Mutations in a minibinder against a Burkholderiaceae hemerythrin-like domain-containing protein

The target was a hemerythrin-like domain-containing protein from Burkholderiaceae.

Target sequence: MDKSKIPADQAEALGALMDDHRAAKKQFKAFKDTEDRDEKESIALEVCHQLTVHATIEEEIFYPALRGVSEEIDAMLDEAQVEHQVAKDLIAAIEEDPAGDMLEANFTVLSEYVSHHIEEEEGELFKNVIKEKVDLRDVAQAMAARKEELMRETA

Starting binder sequence: QTLLETFQALHRRLVALVERMLEALRGRLSRARIRRILRRLKALFRRIRKSLEAKARRKDAAARAQ

Co-folded model of the target and the binder:
């Protein structure tokens, strides 16, 4: 999605989420590119933390602000709830035993699933939010504040 | 347990999770979206299986060349 085409009253909120998406994708590539097992573990735990913070912000702030705007958006939010739970299951598995034999398998599935989730979110949900002209300026401020809180709690 | 068996077990676990989620969402998602969710998961594991088979073939070819 091209940030320059996002309406001004939505750009900060959607842009912040897109920045999180790009940061996660960089880390997915970094995991794949290294053969050092200690480095893989470190990347996986950092990614799991980043994804947990990102999903929490969406579930507490971004998605509730979109509920009821349209039937299509409501359906996308319900689908996202399922996708978030799949990601959370994989994150929990990785965090329970990052040194274990399942790290590569769990992270491979997590990264593939989350990459597809990102593609759908930016390609469908965000476009519908733009079409429906949802004002996201207050949402952007709330998300930024919540992200700061979450990073302090889990740091 | 083989790597293929590991991914098959993971696939089964995630299908069970998704089915529980879909039951909790009963009536909120269309039949088409439910099928899309399950197809997406199946396609992901099919891609993983193909990748593992390709990697095994390359490893076998490299071993024979030595």

All structures and outcomes here were predicted by computation, and none was measured.

Step 1 put histidine in place of Arg28, a binder loop residue that formed a salt bridge with target Asp78, close to target Arg67. In this binder, the mutation was predicted to impair binding severely. The histidine only grazed Asp78, and binder Arg40 lost its hydrogen bond to target His116. A shorter, mostly neutral side chain probably could not replace the charge pair. The starting design remained the parent sequence.

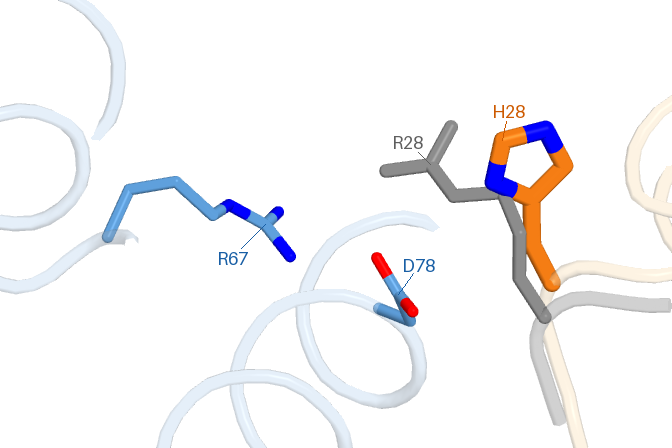
Histidine (orange) in place of binder Arg28 (gray), with target Arg67 and Asp78 (blue). The close-ups each come from a single predicted structure, whose polar contacts are dashed; the text goes by what most predictions agree on, which may be fewer bonds.

Step 2 combined phenylalanine in place of Leu22, tyrosine in place of Arg28 and valine in place of Arg40. On the target, Leu22 had brushed Val82, Arg28 had paired with Asp78, and Arg40 had engaged Glu79, Glu83 and His116. The predicted effect, relative to the parent sequence, was a large reduction in binding. The variant could not be placed reliably, perhaps because it had lost positive charges facing an acidic surface.

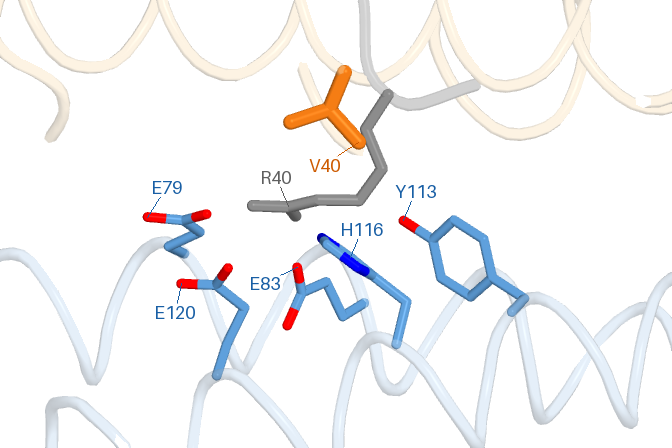
Valine in place of binder Arg40, overlaid on the parent's pose, with target Glu79, Glu83 and His116.

Step 3 changed the binder's second helix, with glutamate in place of Ile37, methionine in place of Leu41 and histidine in place of Arg47. The originals had contacted target Glu79, Tyr113 and Glu112, respectively. For this variant, modelled association was disfavored relative to the parent sequence. Methionine kept the Tyr113 contact, but histidine lost the Glu112 salt bridge, and the new glutamate sat near target Glu79 and Glu83. Both repulsion and lost charge pairing may have contributed.

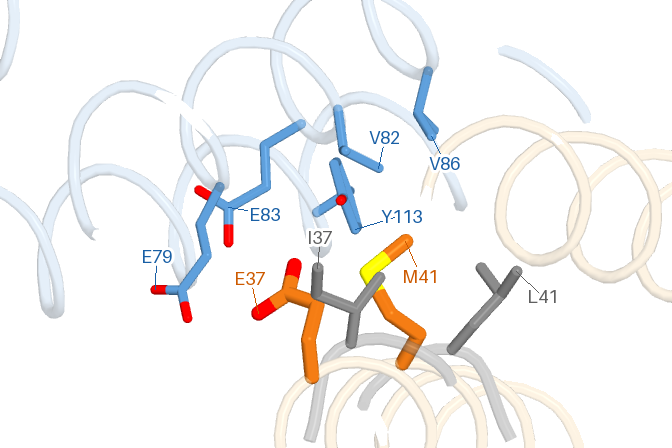
Glutamate in place of binder Ile37 and methionine in place of Leu41, with target Glu79, Glu83 and Tyr113.

Step 4 assessed lysine in place of Arg33, which bridged from the second helix to target Glu72 and Glu79 and rested on Ala75. The binder was predicted to fall far short of the parent sequence. No dependable binding geometry emerged. Since the charge was preserved, arginine's reach or its broad hydrogen-bonding tip probably mattered.

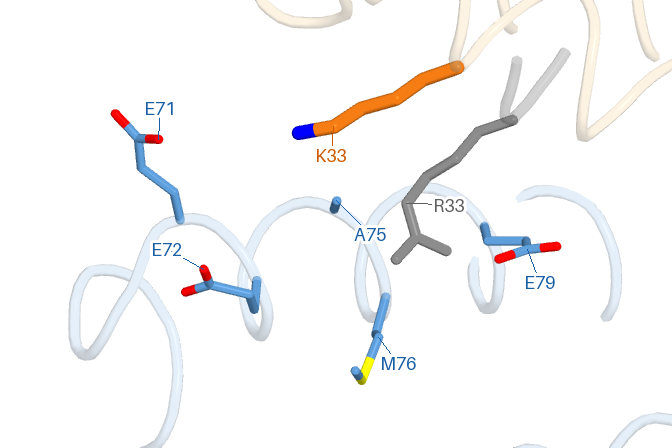
Lysine in place of binder Arg33, with target Glu72, Ala75 and Glu79.

Step 5 tried tyrosine in place of Ile48, a second-helix residue lying against target Thr108. In the prediction, this seemed to hurt binding. The ring kept that contact and also reached target Ala105, so the contacts did not explain the decline.

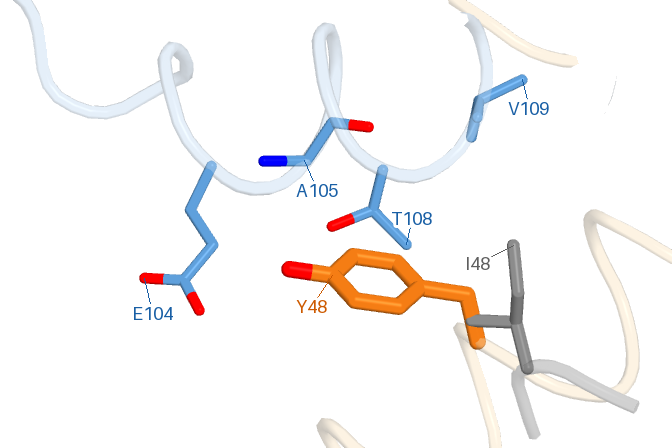
Tyrosine in place of binder Ile48, with target Ala105 and Thr108.

Step 6 put isoleucine in place of Phe45, which extended from the second helix onto target Val109. Following the mutation, the binder was expected to bind much more weakly. Its position on the target became uncertain, suggesting that a branched aliphatic group could not stand in for the flat ring.

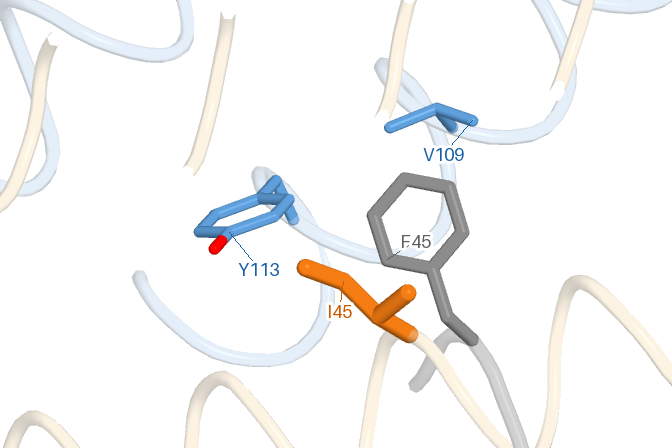
Isoleucine in place of binder Phe45, with target Val109 and Tyr113.

Step 7 introduced tyrosine in place of Arg28, asparagine in place of Arg33 and threonine in place of Ile48. The arginines had paired with target Asp78, Glu72 and Glu79, and the isoleucine had touched Thr108. Together, the mutations greatly impaired predicted binding. The complex was poorly defined, plausibly for want of those salt bridges, though no single mutation could be blamed.

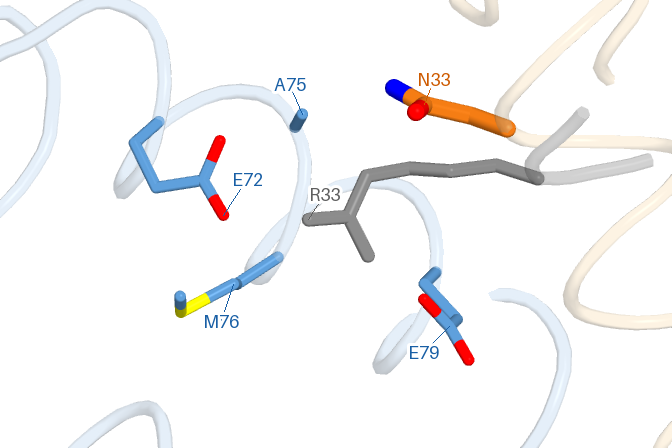
Asparagine in place of binder Arg33, overlaid on the parent's pose, with target Glu72, Ala75 and Glu79.

Step 8 used leucine in place of Arg13, histidine in place of Arg40 and leucine in place of Phe45. From the first helix, Arg13 had paired with target Asp89; Arg40 had met target Glu79, Glu83 and His116, and Phe45 had covered target Val109. What this did to computed binding was reduce it sharply. No trustworthy arrangement was found, and the lost charges, the lost ring or both could have been responsible.

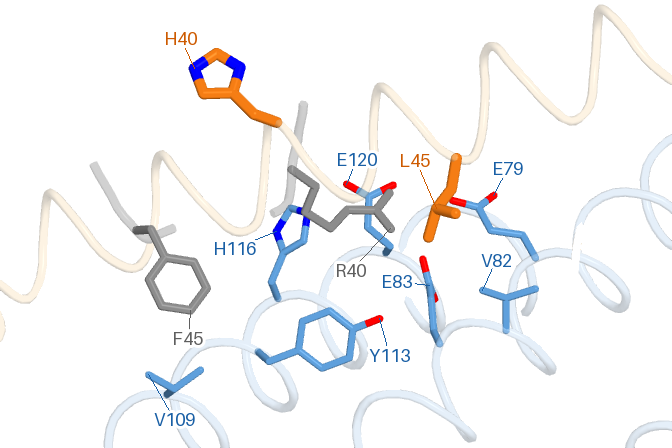
Histidine in place of binder Arg40 and leucine in place of Phe45, with target Glu79, Glu83, Val109 and His116.

Step 9 placed glycine in place of Phe45, the ring against target Val109. For the binder carrying it, predicted association was strongly disfavored. Glycine made no lasting contact, and binder Arg40 lost its polar links to target Glu83 and His116. Contacts gained elsewhere apparently could not offset the missing ring and a more flexible helix.

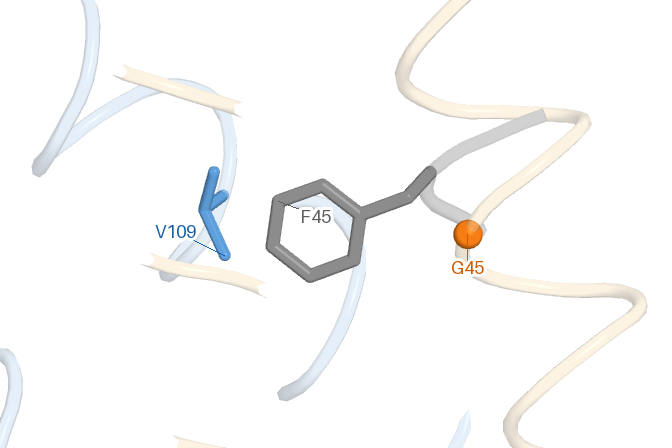
Glycine in place of binder Phe45, with target Val109.

Step 10 assessed isoleucine in place of Arg28, serine in place of Arg33 and lysine in place of Arg36. Between them, these arginines had paired with target Glu72, Asp78, Glu79, Glu120 and Glu124. In the model, the binder underperformed the parent sequence by a wide margin. It had no clear placement, consistent with disruption of the salt bridges along this acidic stretch.

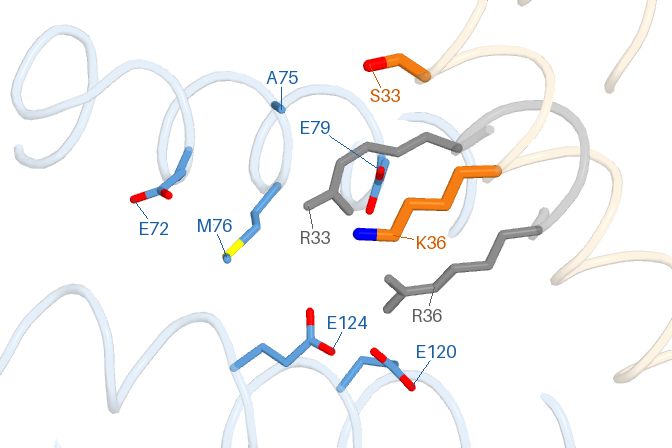
Lysine in place of binder Arg36 and serine in place of Arg33, with target Glu72, Glu79, Glu120 and Glu124.

Step 11 tried alanine in place of Leu25, which leaned on target Asp78 from late in the first helix. This seemed to hurt predicted binding badly. Alanine no longer held any contact with the target. Leucine's bulk may have sheltered the salt bridge between Asp78 and binder Arg28.

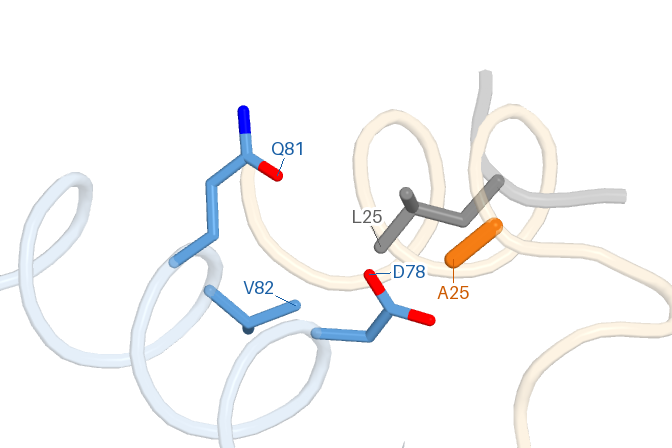
Alanine in place of binder Leu25, with target Asp78, Gln81 and Val82.

Step 12 put glutamate in place of Arg33, the partner of target Glu72, Ala75 and Glu79. After this charge reversal, the binder was predicted to bind far more weakly. Its contacts could not be assigned with confidence. Repulsion was plausible, although the lysine result suggested that losing arginine was damaging in itself.

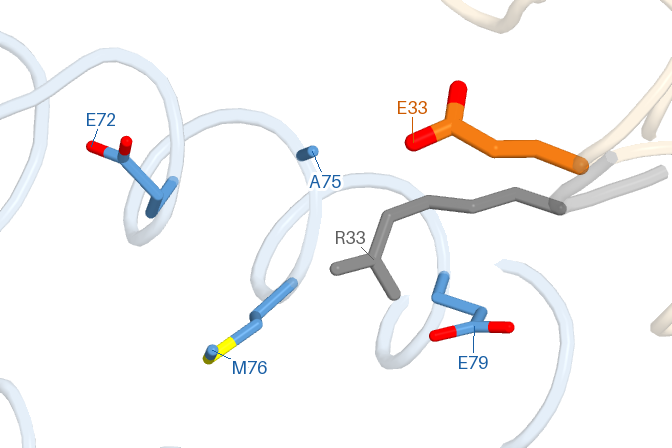
Glutamate in place of binder Arg33, with target Glu72, Ala75 and Glu79.

Step 13 combined valine in place of Phe7, histidine in place of Arg28 and tyrosine in place of Ile48. Phe7 had touched target Ala105 and Val109, while the other two had met target Asp78 and Thr108, respectively. When introduced together, the mutations heavily impaired modelled binding, and no reliable complex emerged. The histidine and tyrosine had each been unfavorable alone, which left the valine's role open.

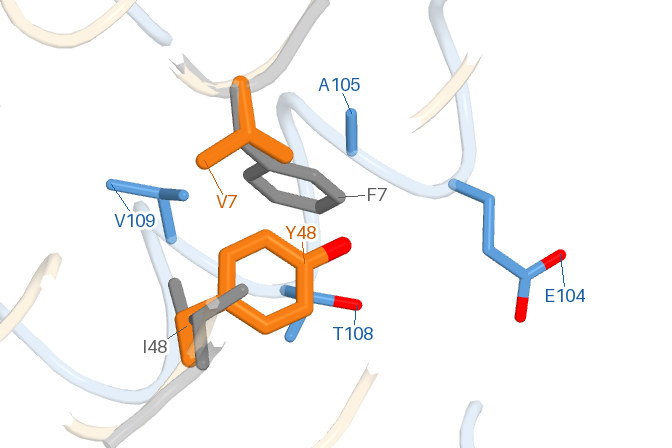
Tyrosine in place of binder Ile48 and valine in place of Phe7, with target Ala105, Thr108 and Val109.

Step 14 used tyrosine in place of Phe45, adding a hydroxyl to the ring beside target Val109. The effect on predicted binding was a steep drop from the parent sequence. The binder's orientation was unresolved. With isoleucine and glycine also faring poorly, the site seemed to need a ring without a polar tip.

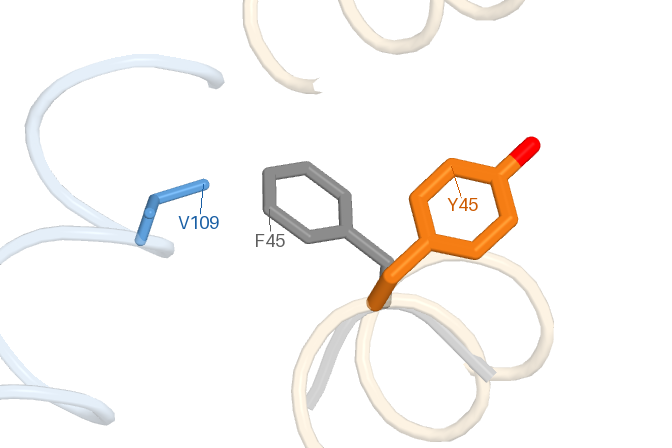
Tyrosine in place of binder Phe45, with target Val109.

Step 15 introduced alanine in place of Leu25, lysine in place of Arg40 and phenylalanine in place of Leu44. Their target partners had been Asp78 for Leu25; Glu79, Glu83 and His116 for Arg40; and Glu112 and Tyr113 for Leu44. For this binder, computed association was much less favorable than for the parent sequence. Lysine paired with target Glu79 and Glu120, and phenylalanine added target Val109, but alanine again lost contact. Judging by step 11, the alanine could have accounted for the drop.

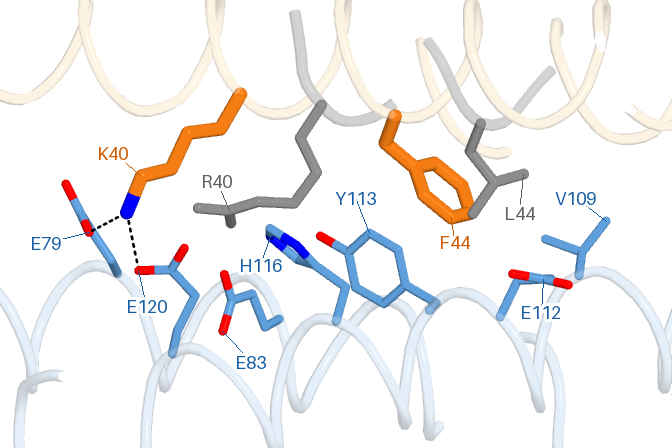
Lysine in place of binder Arg40 and phenylalanine in place of Leu44, with target Glu79, Val109, Glu112, Tyr113 and Glu120.

Step 16 assessed only valine in place of Phe7, which lay early in the first helix against target Ala105 and Val109. The binder was predicted to outperform the parent sequence by far. Valine kept those contacts and added target Thr108. Binder Leu3 and Thr6 also reached Ala105, although Arg13 lost its salt bridge and Leu17 some packing. The smaller side chain probably let this end of the helix settle closer, a benefit apparently masked in step 13. This variant became the parent sequence.

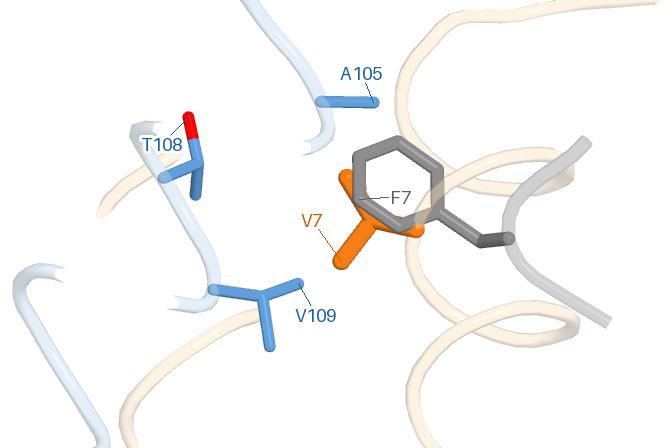
Valine in place of binder Phe7, with target Ala105, Thr108 and Val109.

Step 17 tried lysine in place of Thr6, threonine in place of Leu41 and arginine in place of Ser51. Thr6 had touched target Met102 and Ala105, Leu41 had rested on target Tyr113, and Ser51 had skimmed target Lys32 and Glu112. The set seemed very harmful to predicted binding and was not kept. Lysine gained a hydrogen bond to the backbone of target Asp101, and arginine paired with Glu112. However, threonine scarcely reached Tyr113, which also lost a hydrogen bond from binder His11. Loosening around that tyrosine may have outweighed the gains.

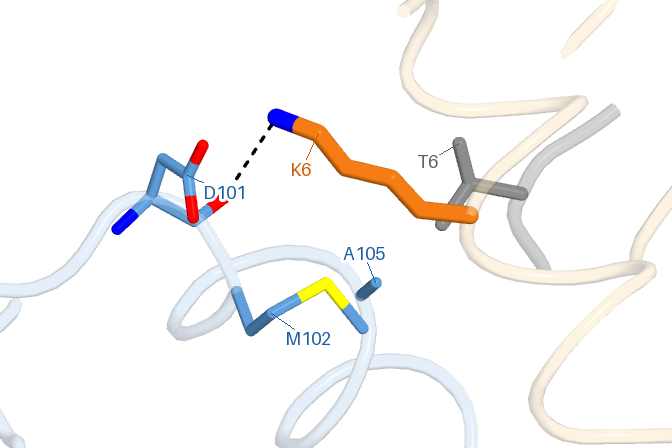
Lysine in place of binder Thr6, with target Asp101, Met102 and Ala105.

Step 18 put lysine in place of Arg40, phenylalanine in place of Arg49 and arginine in place of Ser51, all in the second helix. In the current parent, Arg40 paired with target Glu120 and Glu124, Arg49 had no consistent partner, and Ser51 grazed target Lys32 and Glu112. Following these mutations, the binder was predicted to bind more strongly, and it became the parent sequence. It shifted on the target, where lysine paired with Glu79 and Glu120, phenylalanine covered Val109, and arginine bridged to Glu112. Binder Arg13 also regained target Asp89. Added nonpolar packing and charge pairing likely helped, but no mutation was tested alone.

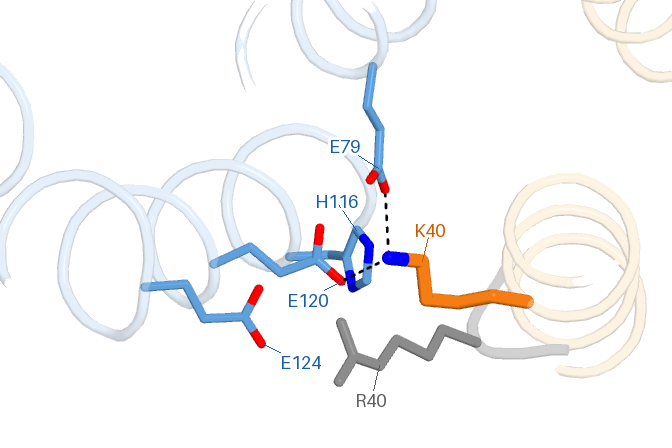
Lysine in place of binder Arg40, with target Glu79, His116, Glu120 and Glu124.

Step 19 introduced serine in place of Val18, a first-helix residue against target Val82. In this binder, it had essentially no effect on predicted binding and was not carried forward. Serine made only glancing contact with target Val86, while binder Leu22 took up packing against Val82, perhaps compensating.

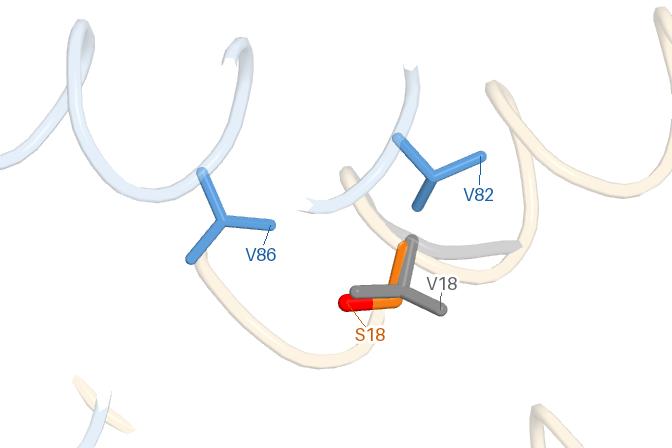
Serine in place of binder Val18, with target Val82 and Val86.

The best design was that of step 18, predicted to bind far better than the start. It carried valine in place of Phe7, lysine in place of Arg40, phenylalanine in place of Arg49 and arginine in place of Ser51.

Final binder sequence: QTLLETVQALHRRLVALVERMLEALRGRLSRARIRRILRKLKALFRRIFKRLEAKARRKDAAARAQ

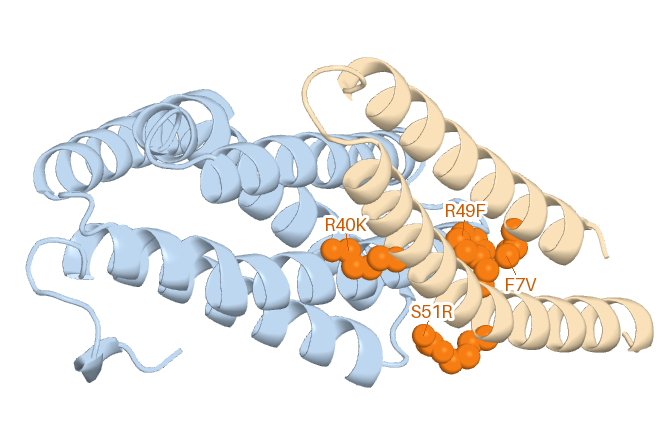
The final complex, with the target pale blue, the binder pale orange and side chains that differ from the start as orange spheres.

Overall, the predictions favored a binder that met the target's acidic residues with long, positive side chains. The clearest cases were binder Arg28 against target Asp78 and binder Arg33 against target Glu72, where even lysine did not suffice. Binder Arg13, Lys40, Arg51, Lys55 and Lys59 extended this pairing in the best design, though their individual worth was not established.

Along the target's nonpolar stretch, from Val82 and Val86 to Met102, Val109 and Tyr113, the predictions favored hydrophobic side chains of fitting size: compact valine at binder position 7, phenylalanine at 45, and isoleucine over tyrosine at 48. They also favored keeping binder Leu25 beside target Asp78. Binder Leu41 and Phe49 were supported only by combined mutations, and position 18 tolerated serine. The changes to avoid, by these predictions, were replacing binder Arg28, Arg33 or Phe45, trimming Leu25, placing bulky rings at 7 or 48 and, less certainly, putting an acid at 37 or a small polar residue at 41.